The target is a phosphopantetheine-binding protein from Betaproteobacteria.

Target sequence: MADTLEQLAQRIGMPVGELGSIRDGIVAMMVQVKPSLAQKTVELDTSFQDLGIDSMTLISIVFEVEEFFRIDIVGRHLDAVRTLGETVITVATLVVEKRGAQVNA

Starting binder: NRGRELIEKLVRYADLFISELEKSLRGEDLEGKIEIYNRFHDVLSAKVNRIGAKVTDPEDIKEFEDVEYDIAERLWRVRKRYILPQ

All structures and binding effects described here are computed predictions, not measurements.

## Round 1

Q: The starting binder has no reliable placement on the target, so no contacts can be assigned. What does R12Y+Y13I, in its first helix, do?

A: The variant is predicted to bind more weakly. Its placement is also uncertain, so contacts offer no explanation.

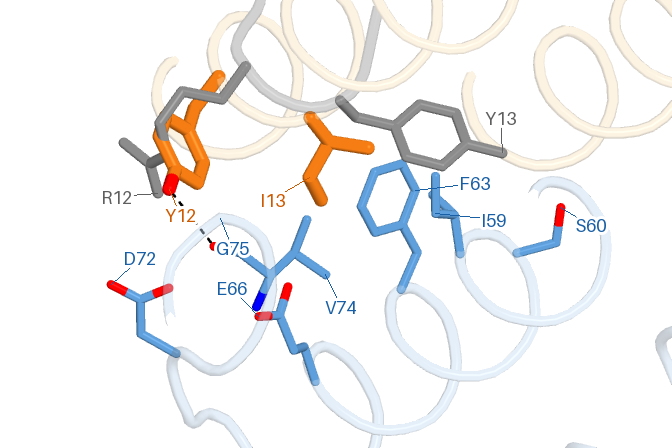
Y13I and R12Y near target Ile59, Phe63 and Val74, with old side chains gray, new ones orange and target residues blue. The close-ups each come from a single predicted structure, whose polar contacts are dashed; only those that persist from model to model count as bonds in the text.

## Round 2

Q: What about R2H+R12G+Y13V+K54P, again with no known contacts to lose?

A: Predicted binding is reduced, and the start remains the running best. No clear docking emerges; glycine and proline may destabilize the binder's helices.

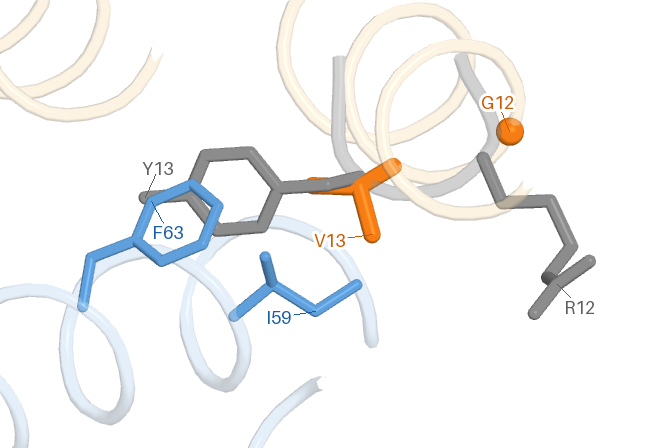
Y13V and R12G near target Ile59 and Phe63, with the old binder overlaid on the new pose.

## Round 3

Q: How does R2K+K9I, at two unplaced first-helix residues, compare?

A: Predicted binding is essentially unchanged, so neither mutation is kept. Binder Ile9 rests against target Phe63 and Glu66, but repulsion between binder Lys2 and target Arg70 may offset that.

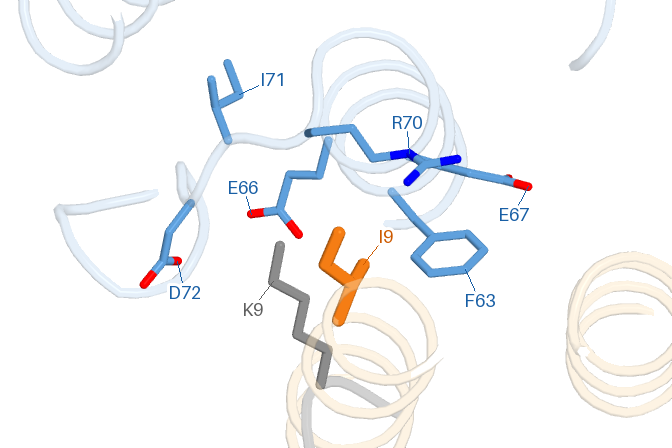
K9I near target Phe63, Glu66 and Glu67.

## Round 4

Q: Still without a settled interface, what comes of R2Y+F17Y+F40M+K47V, spanning the first two helices?

A: This variant is predicted to bind far more tightly and becomes the running best. Binder Tyr17 lies against target Met56 and Ile59 and hydrogen-bonds to Ser60, including its backbone. Binder Met40 meets target Met56, binder Val47 meets target Phe63, and binder Tyr2 makes no lasting contact. Nonpolar packing with a polar anchor plausibly helps, though no mutation can be credited alone.

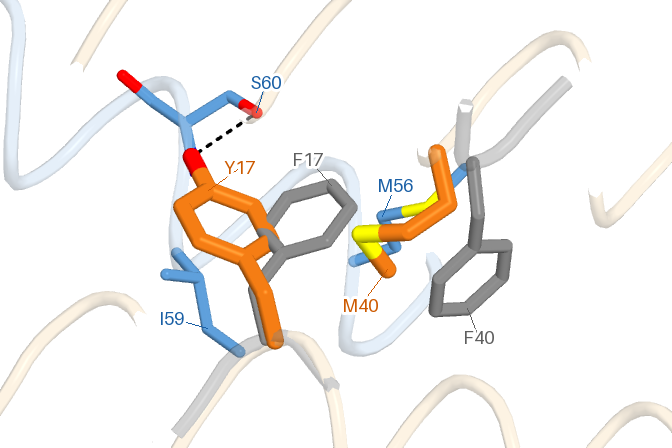
F17Y and F40M near target Met56, Ile59 and Ser60.

## Round 5

Q: Binder Arg12 grazes target Val74 and Gly75, while binder Tyr13 contacts target Ile59, Phe63, Glu66 and Val74. Binder Arg39 and Arg50 form salt bridges with target Asp54 and Glu64, respectively. What follows from R12F+Y13L+R39F+R50K?

A: Predicted binding is sharply reduced, and the docking becomes uncertain. Losing an aromatic ring and a charge pair may both contribute.

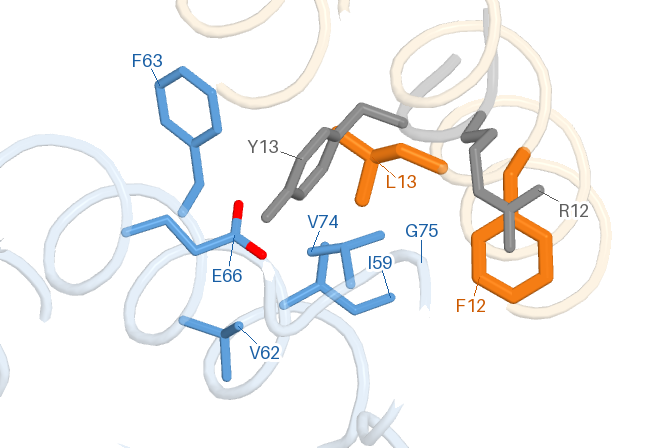
Y13L and R12F near target Phe63, Glu66 and Val74.

## Round 6

Q: Binder Leu16 touches target Leu78, and binder Tyr17 hydrogen-bonds to target Ser60. What does L16Y+Y17F do?

A: It is expected to reduce affinity greatly, leaving no dependable placement. Phenylalanine cannot make those hydrogen bonds, and tyrosine may crowd the leucine's site.

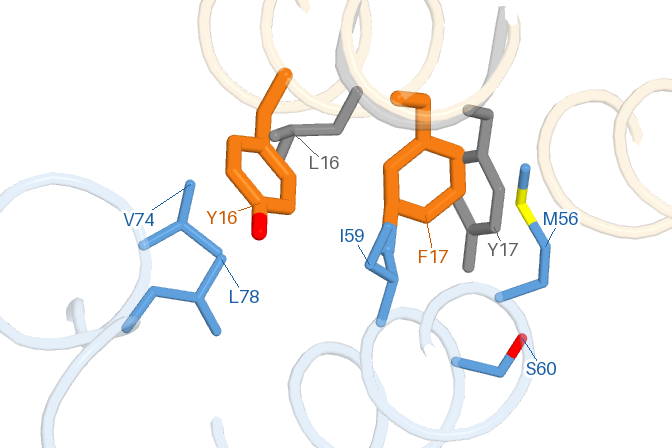
L16Y and Y17F near target Ile59, Ser60 and Leu78.

## Round 7

Q: Binder Glu65, in the third helix, has no persistent target contact. Does E65P matter?

A: It is predicted to be very harmful. The proline makes no lasting contact either, and gains elsewhere, such as a hydrogen bond from binder Glu20 to target Ser55, do not explain the result. Proline probably disrupts the supporting helix.

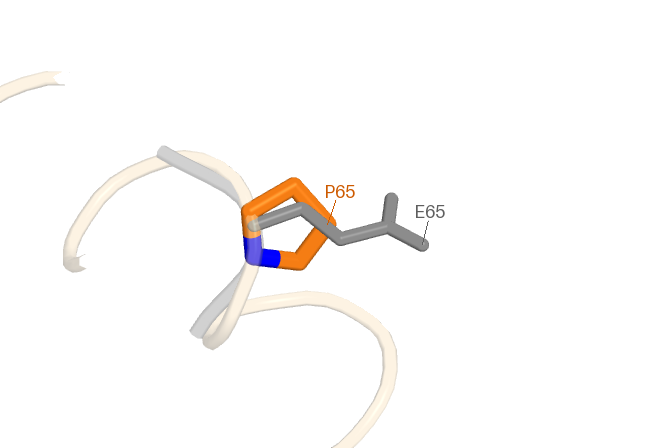
E65P, with no target residue close enough to draw.

## Round 8

Q: Binder Glu20 lies against target Ser55 and Ile59. Binder Arg39 pairs with target Asp54, touches Met56 and hydrogen-bonds to Thr57. How does E20V+R39I fare?

A: The variant is predicted to bind much more weakly, with no settled position. Isoleucine cannot replace arginine's polar bonds, and both branched newcomers may suit helices poorly.

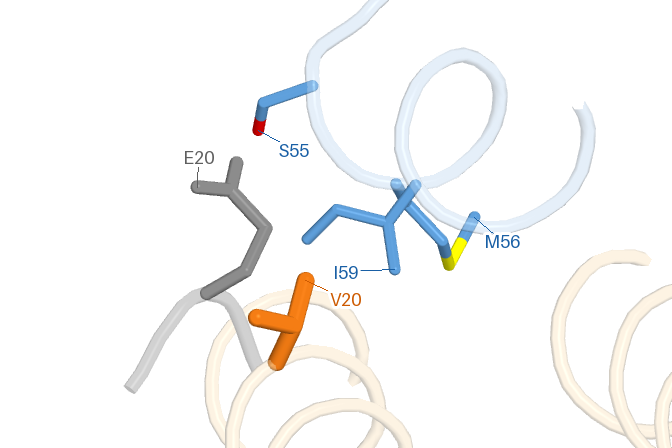
E20V near target Ser55, Met56 and Ile59.

## Round 9

Q: Binder Tyr13 hydrogen-bonds to target Glu66 and the Phe63 backbone, while binder Leu16 meets target Leu78. What happens with the larger side chains of Y13W+L16F?

A: Predicted binding is heavily reduced. No reliable complex emerges, perhaps because the rings crowd the site or tryptophan cannot reproduce tyrosine's bonding geometry.

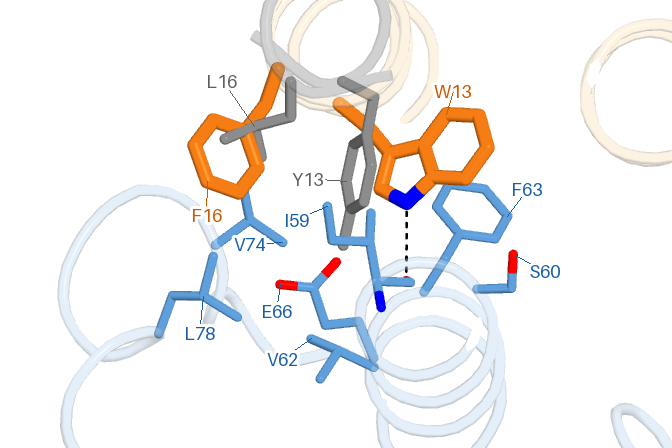
Y13W and L16F near target Phe63, Glu66 and Leu78.

## Round 10

Q: Binder Tyr13 and Glu20 both touch target Ile59, and binder Arg50 and Lys54 pair with target Glu64 and Glu67, respectively. What about Y13F+E20K+R50M+K54L?

A: The set is expected to reduce affinity severely, and the placement turns doubtful. A hydroxyl and two salt bridges go together, so the cause cannot be singled out.

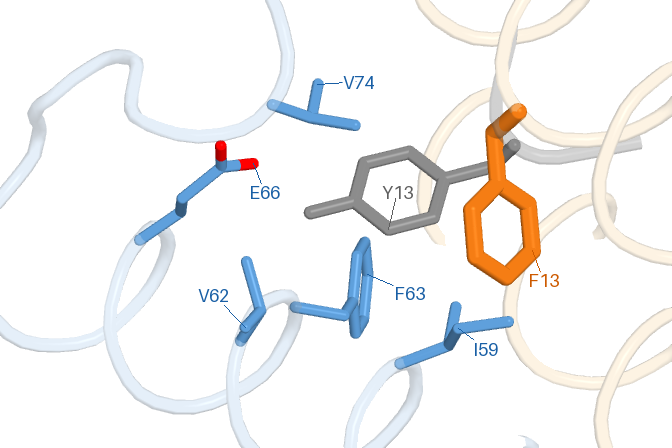
Y13F near target Phe63 and Glu66, with the variant overlaid on the earlier design's pose.

## Round 11

Q: Binder Glu20 contacts target Ser55 and Ile59, and binder Met40 contacts target Met56. What does E20A+M40F bring?

A: Predicted binding is improved, and both mutations enter the running best. Binder Ala20 only brushes the same neighbors, while the restored Phe40 keeps the contact with target Met56. Removing a charge beside a nonpolar patch may help, as may a firmer ring.

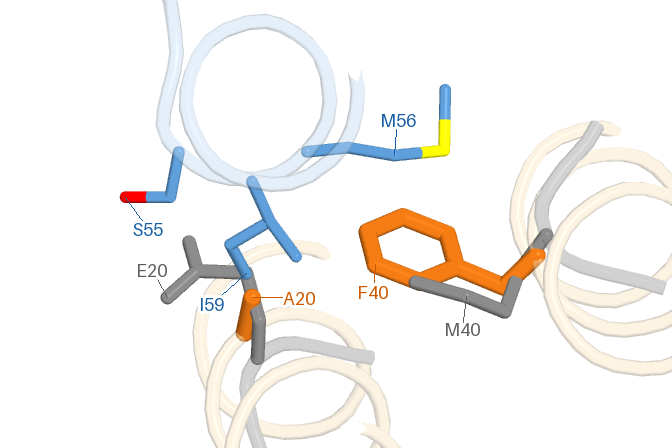
E20A and M40F near target Ser55, Met56 and Ile59.

## Round 12

Q: Binder Tyr17 and Phe40 both rest on target Met56, and the tyrosine also engages target Ile59 and Ser60. How does Y17R+F40L compare?

A: It is predicted to be strongly harmful, with no clear docking. Arginine probably suits this largely nonpolar patch poorly, though leucine may share the cost.

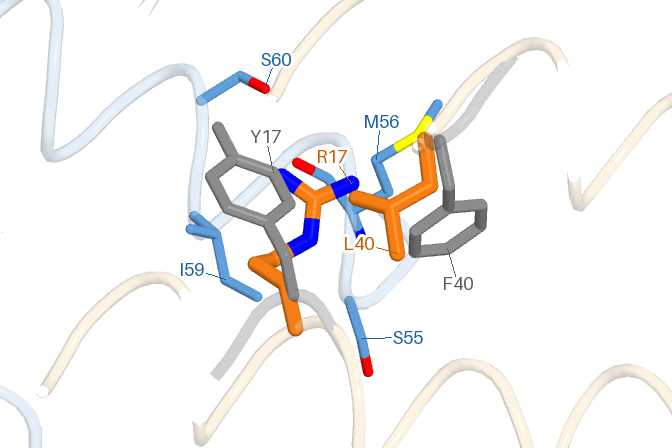
Y17R and F40L near target Met56, Ile59 and Ser60, with the variant overlaid on the earlier design's pose.

## Round 13

Q: Binder Val43 touches target Met56, binder Arg50 and Ile51 touch target Phe63, and binder Arg50 and Lys54 pair with target Glu64 and Glu67. What does V43Q+R50Y+I51M+K54R do?

A: The variant is predicted to bind far more weakly and lacks a trustworthy placement. Tyrosine forfeits a salt bridge, and glutamine may be too large or polar for its site.

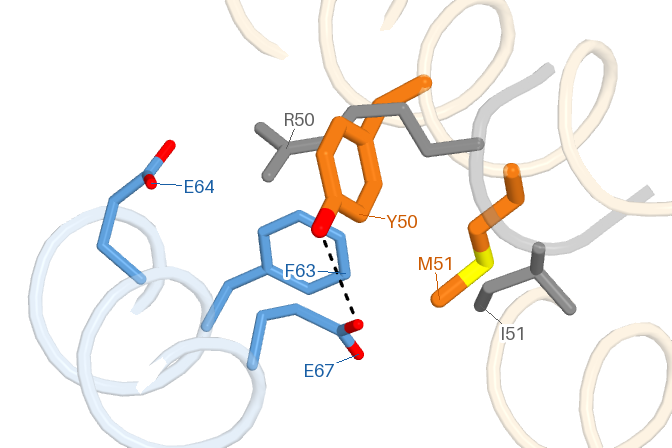
R50Y and I51M near target Phe63, Glu64 and Glu67.

## Round 14

Q: Binder Lys9 pairs with target Glu66 and Glu67, binder Arg39 and Phe40 touch target Met56, and binder Ile51 touches target Phe63. What comes of K9R+R39N+F40V+I51V?

A: Predicted binding is greatly reduced, and the arrangement becomes uncertain. Three side chains shrink, possibly leaving gaps around the target's nonpolar residues.

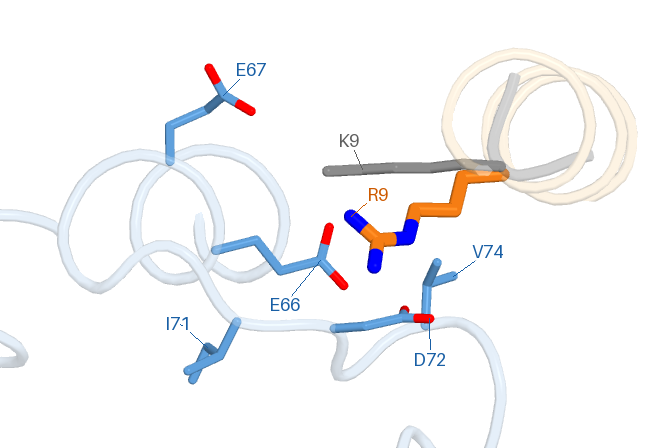
K9R near target Glu66 and Glu67, with the variant overlaid on the earlier design's pose.

## Round 15

Q: Binder Arg39 lies against target Met56, and binder Val47 against target Phe63. What is the effect of R39F+V47E?

A: The pair is expected to reduce affinity steeply, with no secure docking. Glutamate likely fits poorly against an aromatic ring on an acidic surface, and losing arginine may also matter.

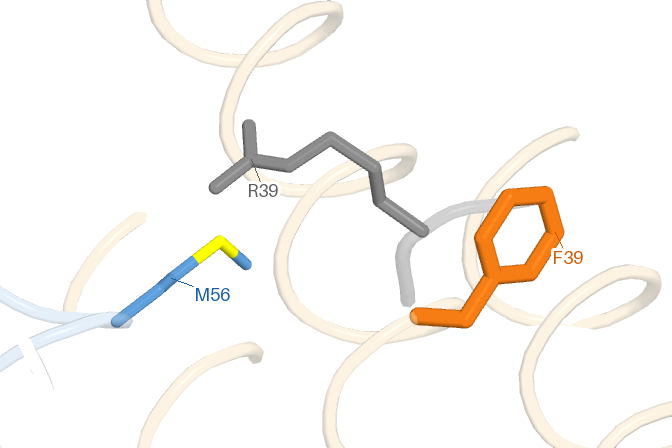
R39F near target Met56.

## Round 16

Q: Binder Tyr13 sits among target Ile59, Phe63, Glu66 and Val74, hydrogen-bonding to Glu66 and the Phe63 backbone. What does Y13F do alone?

A: It is predicted to be very harmful, and the binder loses its defined position. Only the hydroxyl is removed, which suggests that its hydrogen bonds anchor the interface.

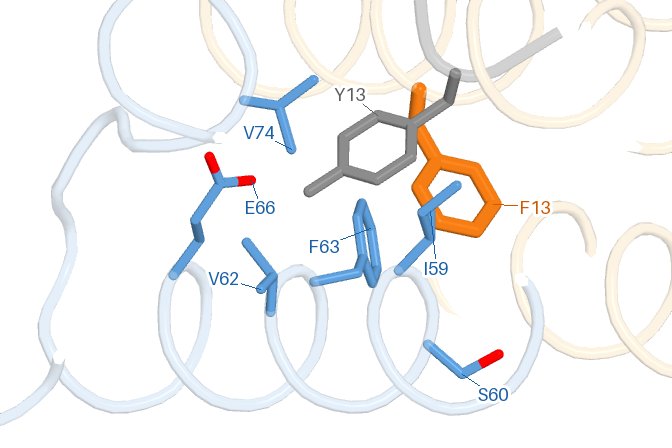
Y13F near target Ile59, Phe63, Glu66 and Val74.

## Round 17

Q: Binder Val43, in the second helix, touches target Met56. What about V43A?

A: It is expected to enhance affinity and joins the running best. Alanine keeps the same contact, so the gain may reflect less crowding or alanine's greater preference for helices.

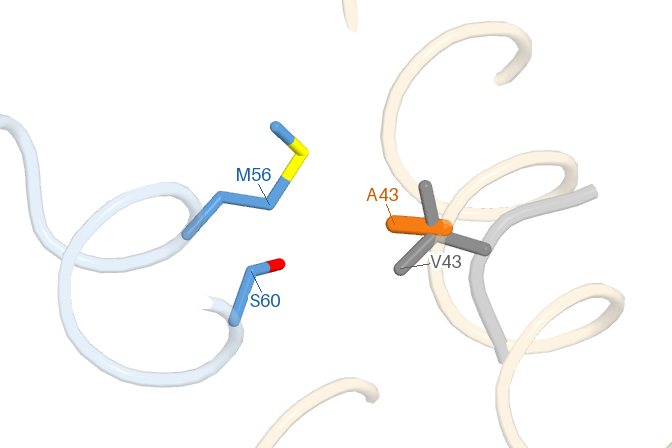
V43A near target Met56 and Ser60.

## Round 18

Q: Binder Ala20 skims target Ser55 and Ile59, while binder Arg50 touches target Phe63 and pairs with Glu64. How does A20L+R50W fare?

A: The variant is predicted to bind much more weakly. Binder Leu20 reaches target Ser55 and Met56, and binder Trp50 reaches target Phe63 and Glu67, but the salt bridge disappears. So do the contacts of binder Arg12 with target Val74, binder Leu16 with target Ile59, and binder Tyr17 with the target's Ser60 backbone. The added bulk may shift the first helix.

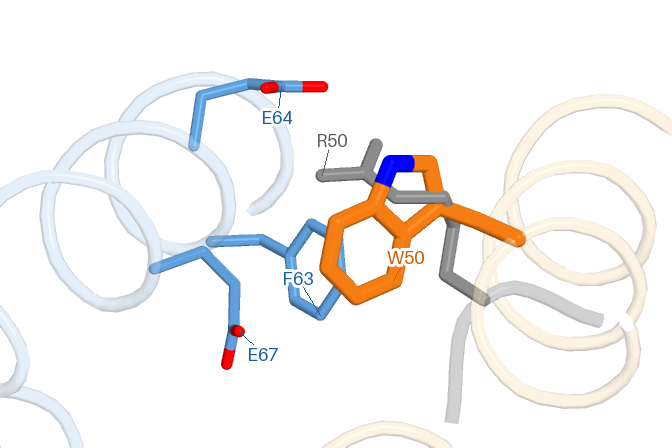
R50W near target Phe63, Glu64 and Glu67.

## The overall best

The design from round 17 carries R2Y+F17Y+E20A+V43A+K47V. It has a confidently modelled interface and is predicted to bind far more tightly than the start.

Final binder: NYGRELIEKLVRYADLYISALEKSLRGEDLEGKIEIYNRFHDALSAVVNRIGAKVTDPEDIKEFEDVEYDIAERLWRVRKRYILPQ

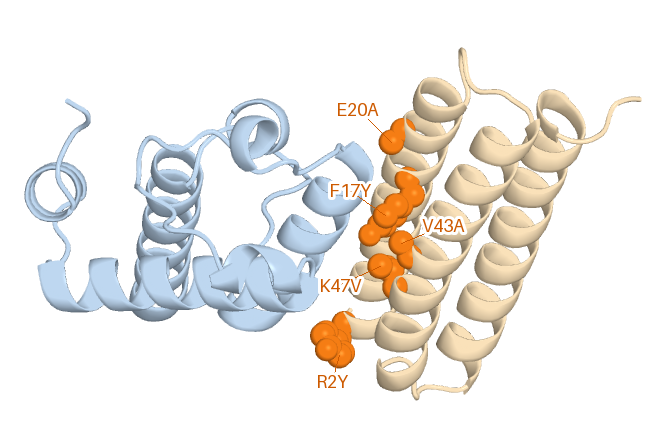
The final complex, with the target pale blue, the binder pale orange and side chains that differ from the start as orange spheres.

## What this target wants

The predictions favor two binder helices covering the target's nonpolar Met56, Ile59, Phe63, Val74 and Leu78. Binder Tyr13 and Tyr17 combine ring packing with hydrogen bonds, the former to target Glu66 and the Phe63 backbone, the latter to target Ser60. Only the Tyr13 hydroxyl is tested alone.

Around them, the favored binder residues are Leu16 against target Ile59, Val74 and Leu78, Phe40 and a small Ala43 against target Met56, and Val47 and Ile51 against target Phe63. Alanine also appears to suit binder position 20.

Positive side chains match the acidic rim: binder Lys9 pairs with target Glu66 and Glu67, Arg12 with target Asp72, Arg39 with target Asp54, Arg50 with target Glu64, and Lys54 with target Glu67.

The predictions argue against removing the Tyr13 hydroxyl or placing proline in a helix, even away from the interface. Less certainly, because the mutations come in groups, they discourage replacing Tyr17, neutralizing the positive rim, putting charge at binder position 47, or adding bulk at binder positions 16, 20 and 43.